# Designing a minibinder against an Iodidimonas gelatinilytica prolyl isomerase

The target is a peptidyl-prolyl cis-trans isomerase from Iodidimonas gelatinilytica, or possibly one domain of it. Enzymes of this kind speed rotation about the peptide bond preceding proline.

Target sequence: MVTVHYEGRLTDGTVFDSSYERGQPATFPSDRLIPGWVEILPMMSVGDEWEIVIPSELAYGPRGAGGSIPPNSTLIFKLELLDVANKG

The starting design is a 92-residue minibinder: QSKRKRLLVKLSPAKSLEEARKKVPKGLEEMAAGLKELYPEKYKEYEEDFKKAIKEAKKKGRVKPTPVINVIIIKKKDGTYLLQHNLYEKEQ

The site centers on the target strand running through W50, E51 and V53. It is flanked by helical residues G36, E39, I40 and M43, and by a loop carrying P55, E57 and L58. The binder lays its first strand alongside the target's, with its second and third strands near the helical residues.

All structures and outcomes here are computed, and none has been checked by experiment. Each round makes substitutions in the binder and compares the variant with the incumbent, the best design so far.

Round 1. Binder P13 rests against the target loop at P55, E57 and L58, and binder L82 against target E39. Are P13W and L82N together likely to hurt the interaction? Result: No, it probably stays about the same, and the incumbent remains. W13 keeps E57 and L58 but loses P55, while N82 hydrogen-bonds to E39. Both positions may be tolerant, or the effects may cancel.

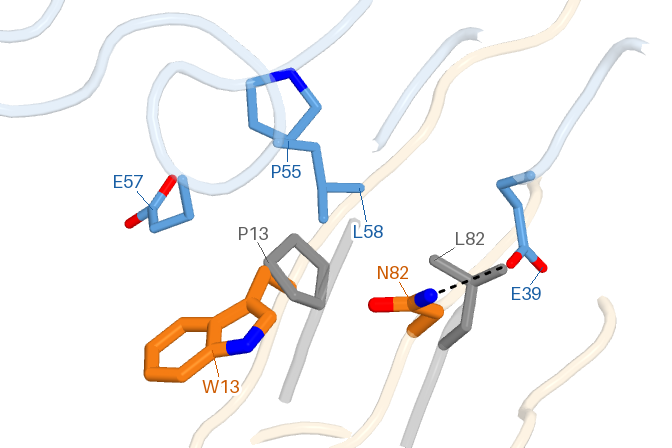
P13W and L82N near target E39, P55, E57 and L58, with old side chains gray, new ones orange and target residues blue. Here and below, any dashes link polar atoms that lie close in one sampled model; the text follows the consensus of the predictions, so the two can differ.

Round 2. Binder V9 touches target I40 and W50, and its backbone hydrogen-bonds to E51 and V53. Binder Q84 meets target M43. Does making V9N and Q84H improve or worsen predicted binding? Result: It worsens it greatly. The variant has no reliable placement on the target. A polar asparagine in a greasy spot is a plausible cause, though H84 may share the blame.

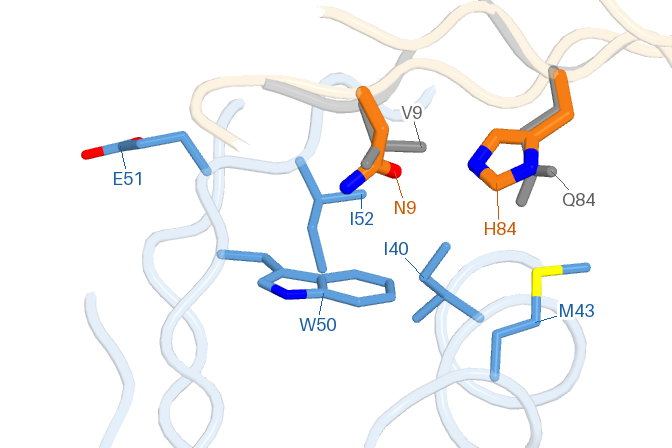
V9N and Q84H laid onto the earlier design's pose, with target I40, M43, W50, E51 and I52.

Round 3. Binder P13 contacts the target loop, while binder P67 has no steady partner on the target. Should we expect P13R with P67G to leave binding intact, or change it? Result: Change it, for the worse, according to the prediction. The pose becomes uncertain. Arginine might have been expected to suit target E57, but it may sit poorly beside L58, or glycine may loosen the binder's own loop.

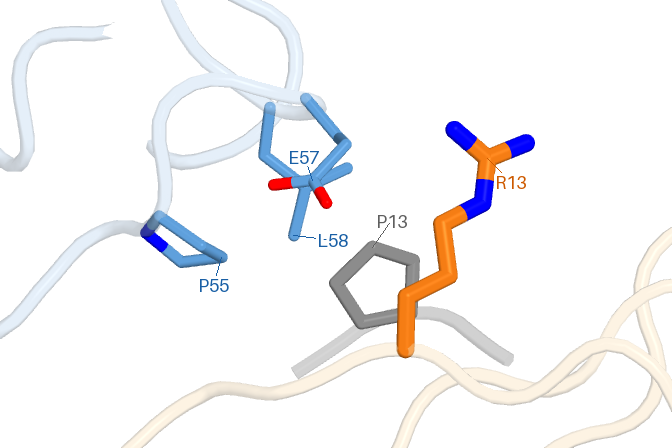
P13R beside target P55, E57 and L58.

Round 4. Binder L11 lies against target G36 and L58, with a backbone hydrogen bond to V53. Is the L11K variant predicted to be a stronger binder than the incumbent? Result: No, far weaker. No trustworthy complex emerges. This substitution stands alone, and the likely explanation is the cost of putting a charged amine into a hydrophobic recess.

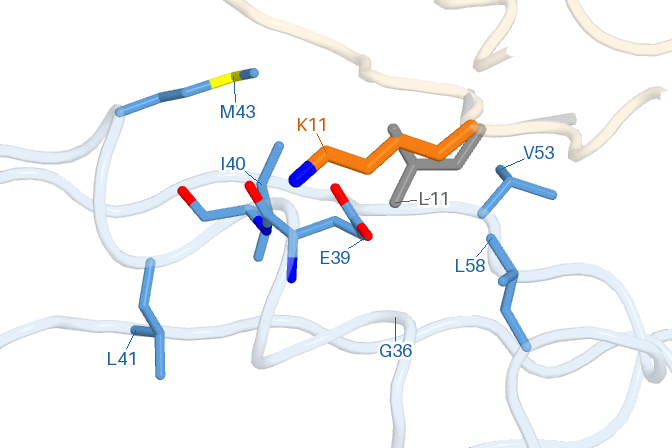
L11K laid onto the earlier design's pose, among target residues including G36, I40, V53 and L58.

Round 5. With binder L11 in that recess and binder L82 against target E39, are L11M and L82R likely to hurt the interaction? Result: Yes, they are predicted to hurt it. The docking is too uncertain to show whether R82 pairs with E39. Methionine is hydrophobic but more flexible than leucine, and arginine is long and charged, so either could be responsible.

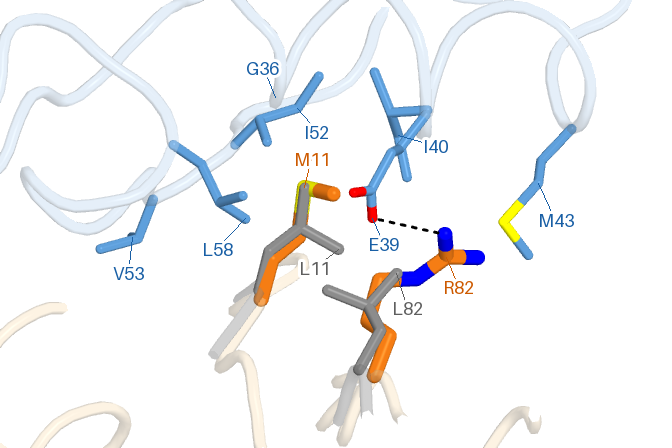
L11M and L82R with target residues including G36, E39, I40 and L58.

Round 6. Binder L7 only grazes target E51, and binder K10 leans on target V53. Do L7M and K10E improve or worsen modelled binding? Result: They worsen it. The variant finds no clear pose. Glutamate at position 10 would bring negative charge to a surface that already carries E51, a reasonable suspect, but the effect of L7M cannot be separated out.

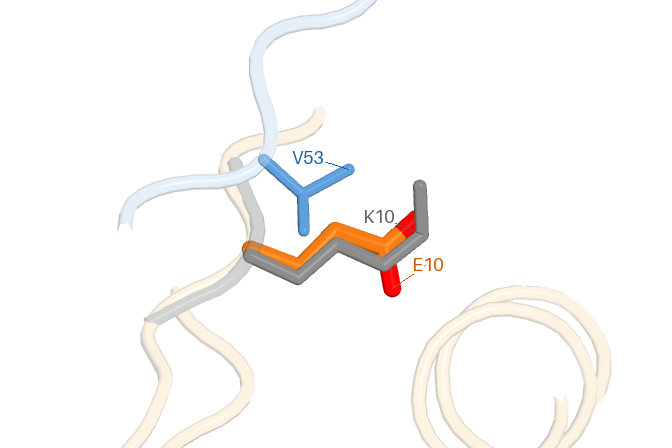
K10E next to target V53.

Round 7. Binder V9 tucks its side chain against target I40 and W50. Should we expect V9A to leave binding intact, or change it? Result: Expect a change for the worse. The binder's placement is no longer dependable. Alanine has the same backbone hydrogen-bonding groups, so the loss probably comes from reduced hydrophobic filling and a weaker preference for strand geometry.

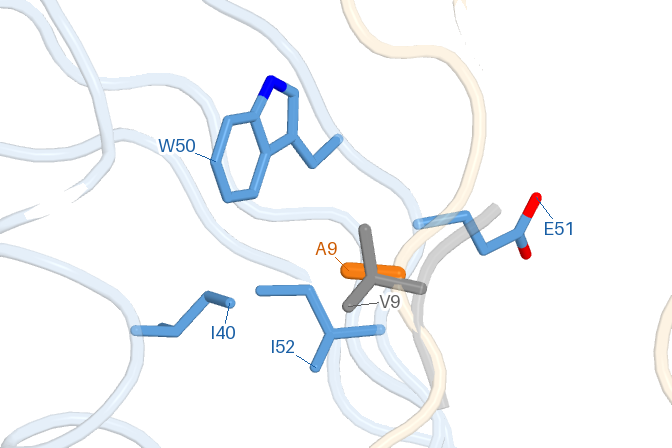
V9A with target I40, W50, E51 and I52.

Round 8. Binder K76, on the second strand, forms a salt bridge with target E39. Is the K76E variant a stronger predicted binder than the incumbent? Result: No, weaker. The model cannot settle on a complex. Reversing the charge presumably turns attraction to E39 into repulsion.

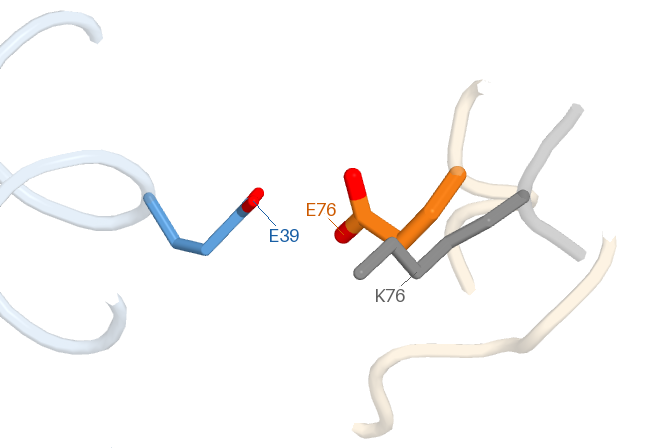
K76E opposite target E39.

Round 9. Binder L11 contacts target G36 and L58, binder L38 brushes target E51 and I76, and binder L82 meets target E39. Are L11F, L38N and L82Q likely to hurt the interaction? Result: Yes, the predicted damage is large. No convincing pose remains. A rigid ring may crowd the recess at position 11, and the other substitutions replace leucines with polar amides, so the cause is unresolved.

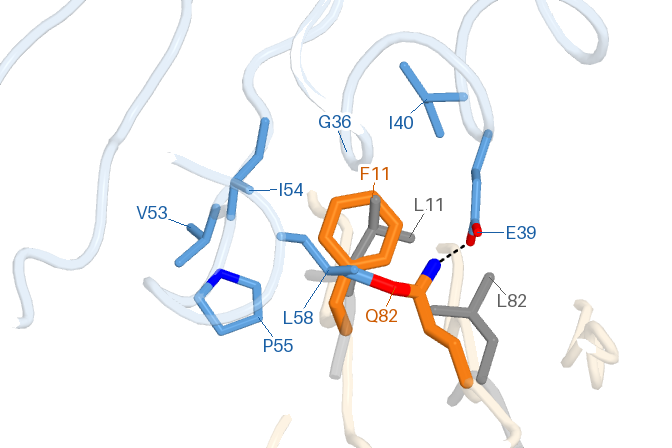
L11F and L82Q with target residues including G36, E39, I40 and L58.

Round 10. Binder L8 touches target E51, L11 sits by target G36 and L58, and Q84 meets target M43. Do L8F, L11I and Q84F improve or worsen predicted binding? Result: Neither; the set looks neutral and is not kept. F8 adds target V53, and F84 adds I40. I11 retains L58 and the backbone bond to V53 but loses G36. Gains may offset a loss here, and extra contacts alone evidently need not improve a design.

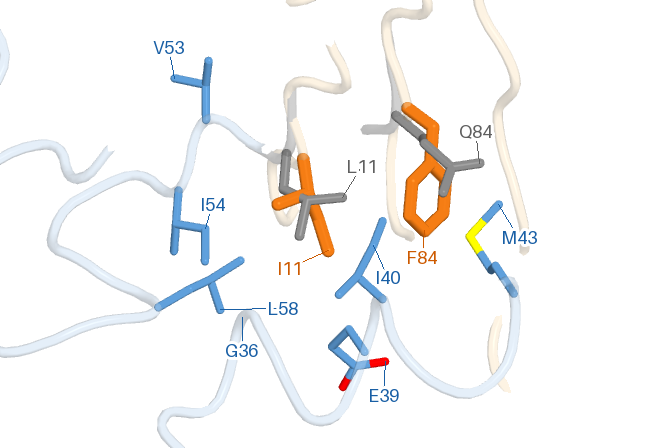
L11I and Q84F with target residues including G36, I40, M43, V53 and L58.

Round 11. Binder L82 lies against target E39 from the third strand. Should we expect L82F to leave binding intact, or change it? Result: The prediction is a change for the worse. The binding arrangement becomes doubtful. Since the smaller asparagine was tolerated in round 1, albeit alongside P13W, the bulk or shape of the ring seems the likely problem.

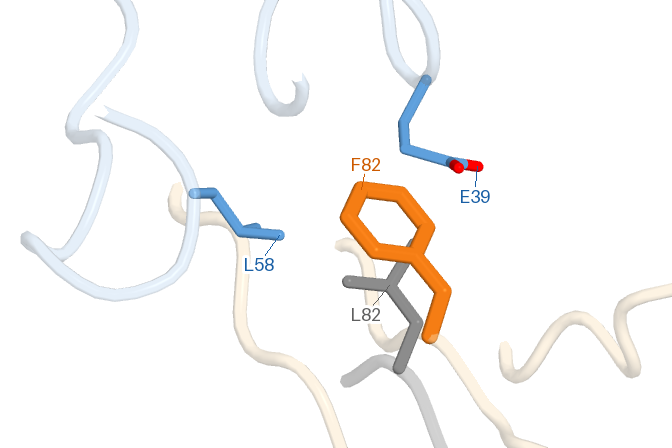
L82F near target E39 and L58.

Round 12. Binder L38, on the first helix, makes only glancing contact with target E51 and I76. Is the L38Y variant predicted to bind more strongly than the incumbent? Result: No, more weakly. It has no well-defined pose. The light original contacts do not explain this, though tyrosine may be too large for the space.

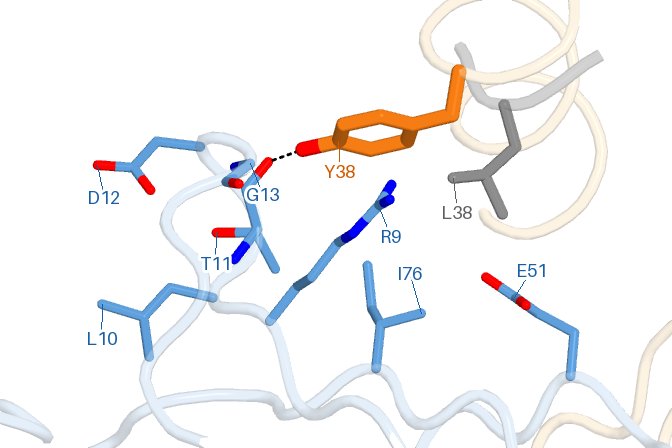
L38Y with target residues including R9, E51 and I76.

Round 13. Binder L82 has target E39 as its partner. Is L82I likely to hurt the interaction? Result: No, predicted binding is about the same, so leucine stays. I82 keeps E39 and also reaches target L58. Together with round 11, this suggests that a leucine-sized side chain fits, however it branches.

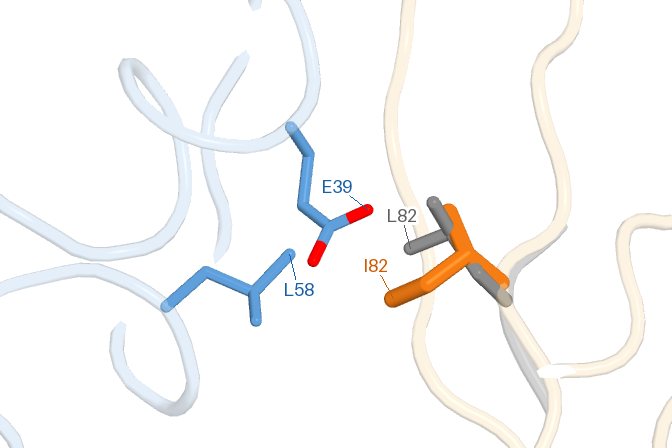
L82I near target E39 and L58.

Round 14. Binder P13 sits on the first strand against target P55, E57 and L58. Does P13V improve or worsen predicted binding? Result: It improves it, and the variant becomes the incumbent. V13 keeps E57 and L58 while giving up P55, and binder L7 gains a backbone hydrogen bond to target E51. Valine favors strands and may let this one pair more fully. Removing proline is not a guarantee, since the variants carrying tryptophan or arginine here, each with a second substitution, showed no gain.

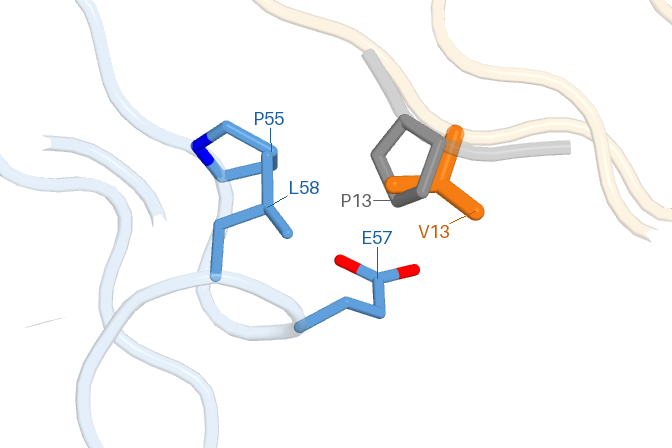
P13V beside target P55, E57 and L58.

Round 15. In the new incumbent, binder V9 still touches target I40 and W50. Should we expect V9I to leave binding intact, or change it? Result: Leave it intact, by the prediction, so the incumbent stands. I9 keeps I40 and the backbone bonds to E51 and V53, and trades W50 for M43 and I52. Both side chains are hydrophobic and beta-branched, which may explain why isoleucine serves where alanine falls short.

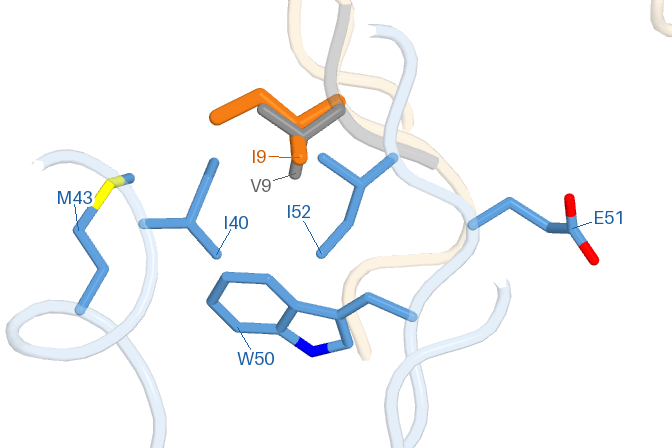
V9I with target I40, M43, W50, E51 and I52.

Round 16. Binder L8 touches target E51, and binder S12 skims target P55. Binder L11 now contacts target G36, I40, P55 and L58, while its backbone bonds to V53. Is the variant with L8K, L11W and S12L a stronger predicted binder? Result: No, far weaker. It cannot be placed with any certainty. Tryptophan overfilling the recess would fit the loss in round 9, but neither round isolates the aromatic residue.

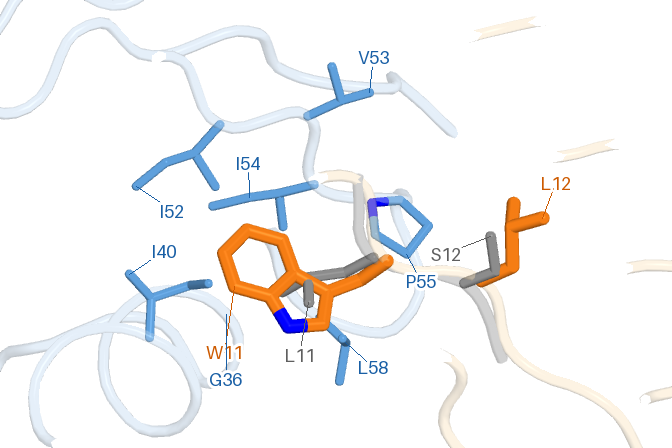
L11W and S12L laid onto the earlier design's pose, with target residues including G36, I40, P55 and L58.

Round 17. Neither binder G34, in the first helix, nor binder I72, in the second strand, touches the target consistently. Are G34V and I72A likely to hurt the interaction? Result: No, they are predicted to help, and both join the incumbent. V34 now rests on target V53 and I76, while A72 still has no steady contact. The new hydrophobic patch is the more visible explanation, but I72A could contribute through the binder's internal packing.

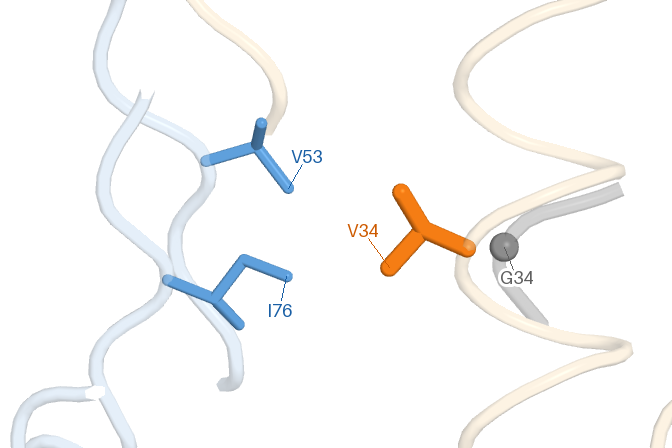
G34V with target V53 and I76.

Round 18. Binder L8 contacts target E51, V9 contacts target I40 and W50, and E91 lies in a loop without a regular target partner. Do L8I, V9I and E91R improve or worsen predicted binding? Result: They improve it, and all three are kept. I8 only lightly meets E51 and V53. I9 contacts I40, M43 and I52 and keeps its backbone bonds, while R91 makes no lasting contact. V9I alone was neutral on an earlier incumbent, and these contacts do not reveal the source of the gain. Isoleucine's strand preference or a more positive charge near an acidic site might help.

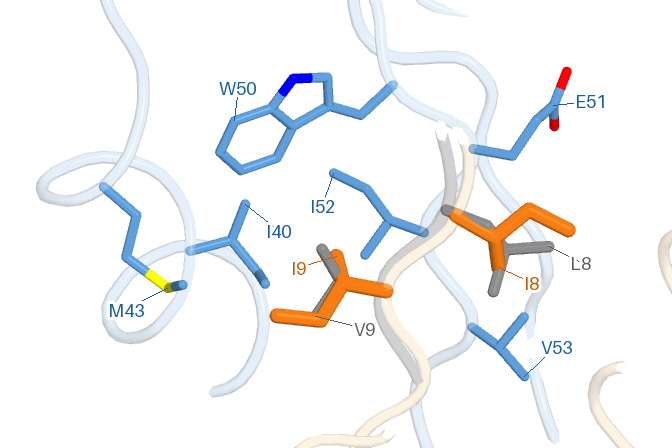
V9I and L8I with target I40, M43, W50, E51, I52 and V53.

The best design overall carries L8I, V9I, P13V, G34V, I72A and E91R. It is predicted to bind far better than the start, with a confidently modelled interface.

Final sequence: QSKRKRLIIKLSVAKSLEEARKKVPKGLEEMAAVLKELYPEKYKEYEEDFKKAIKEAKKKGRVKPTPVINVAIIKKKDGTYLLQHNLYEKRQ

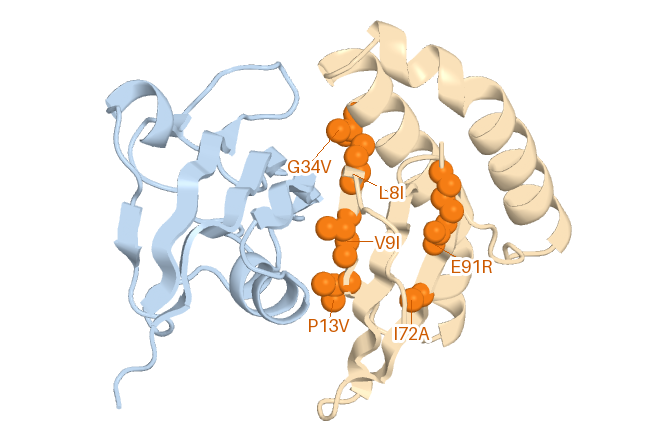
The whole final complex, with the target pale blue, the binder pale orange and side chains that differ from the start as orange spheres.

## What this target wants

The predictions favor a binder strand that pairs with the target's, with backbone hydrogen bonds from binder positions 7 and 9 to E51, and from 9 and 11 to V53. Position 9 prefers valine or isoleucine, facing target I40. Position 11 suits leucine against target G36, I40 and L58, with isoleucine tolerated in one combination. At position 13, valine near target L58 is favored over proline.

Around that strand, the favored design holds binder K76 against target E39 and a leucine-sized side chain at position 82. Binder V34, gained together with I72A, covers target V53 and I76. Binder L38 and Y39 meet target E51, the tyrosine through a hydrogen bond, while R6, K10 and Q84 rest on target W50, V53 and M43 respectively.

The clearest things to avoid, each predicted to weaken binding on its own, are alanine at binder position 9, lysine at 11, tyrosine at 38, glutamate at 76 and phenylalanine at 82. Asparagine at 9, glutamate at 10, arginine at 13 or 82, and methionine or an aromatic residue at 11 are also suspect, although they appear only in combinations.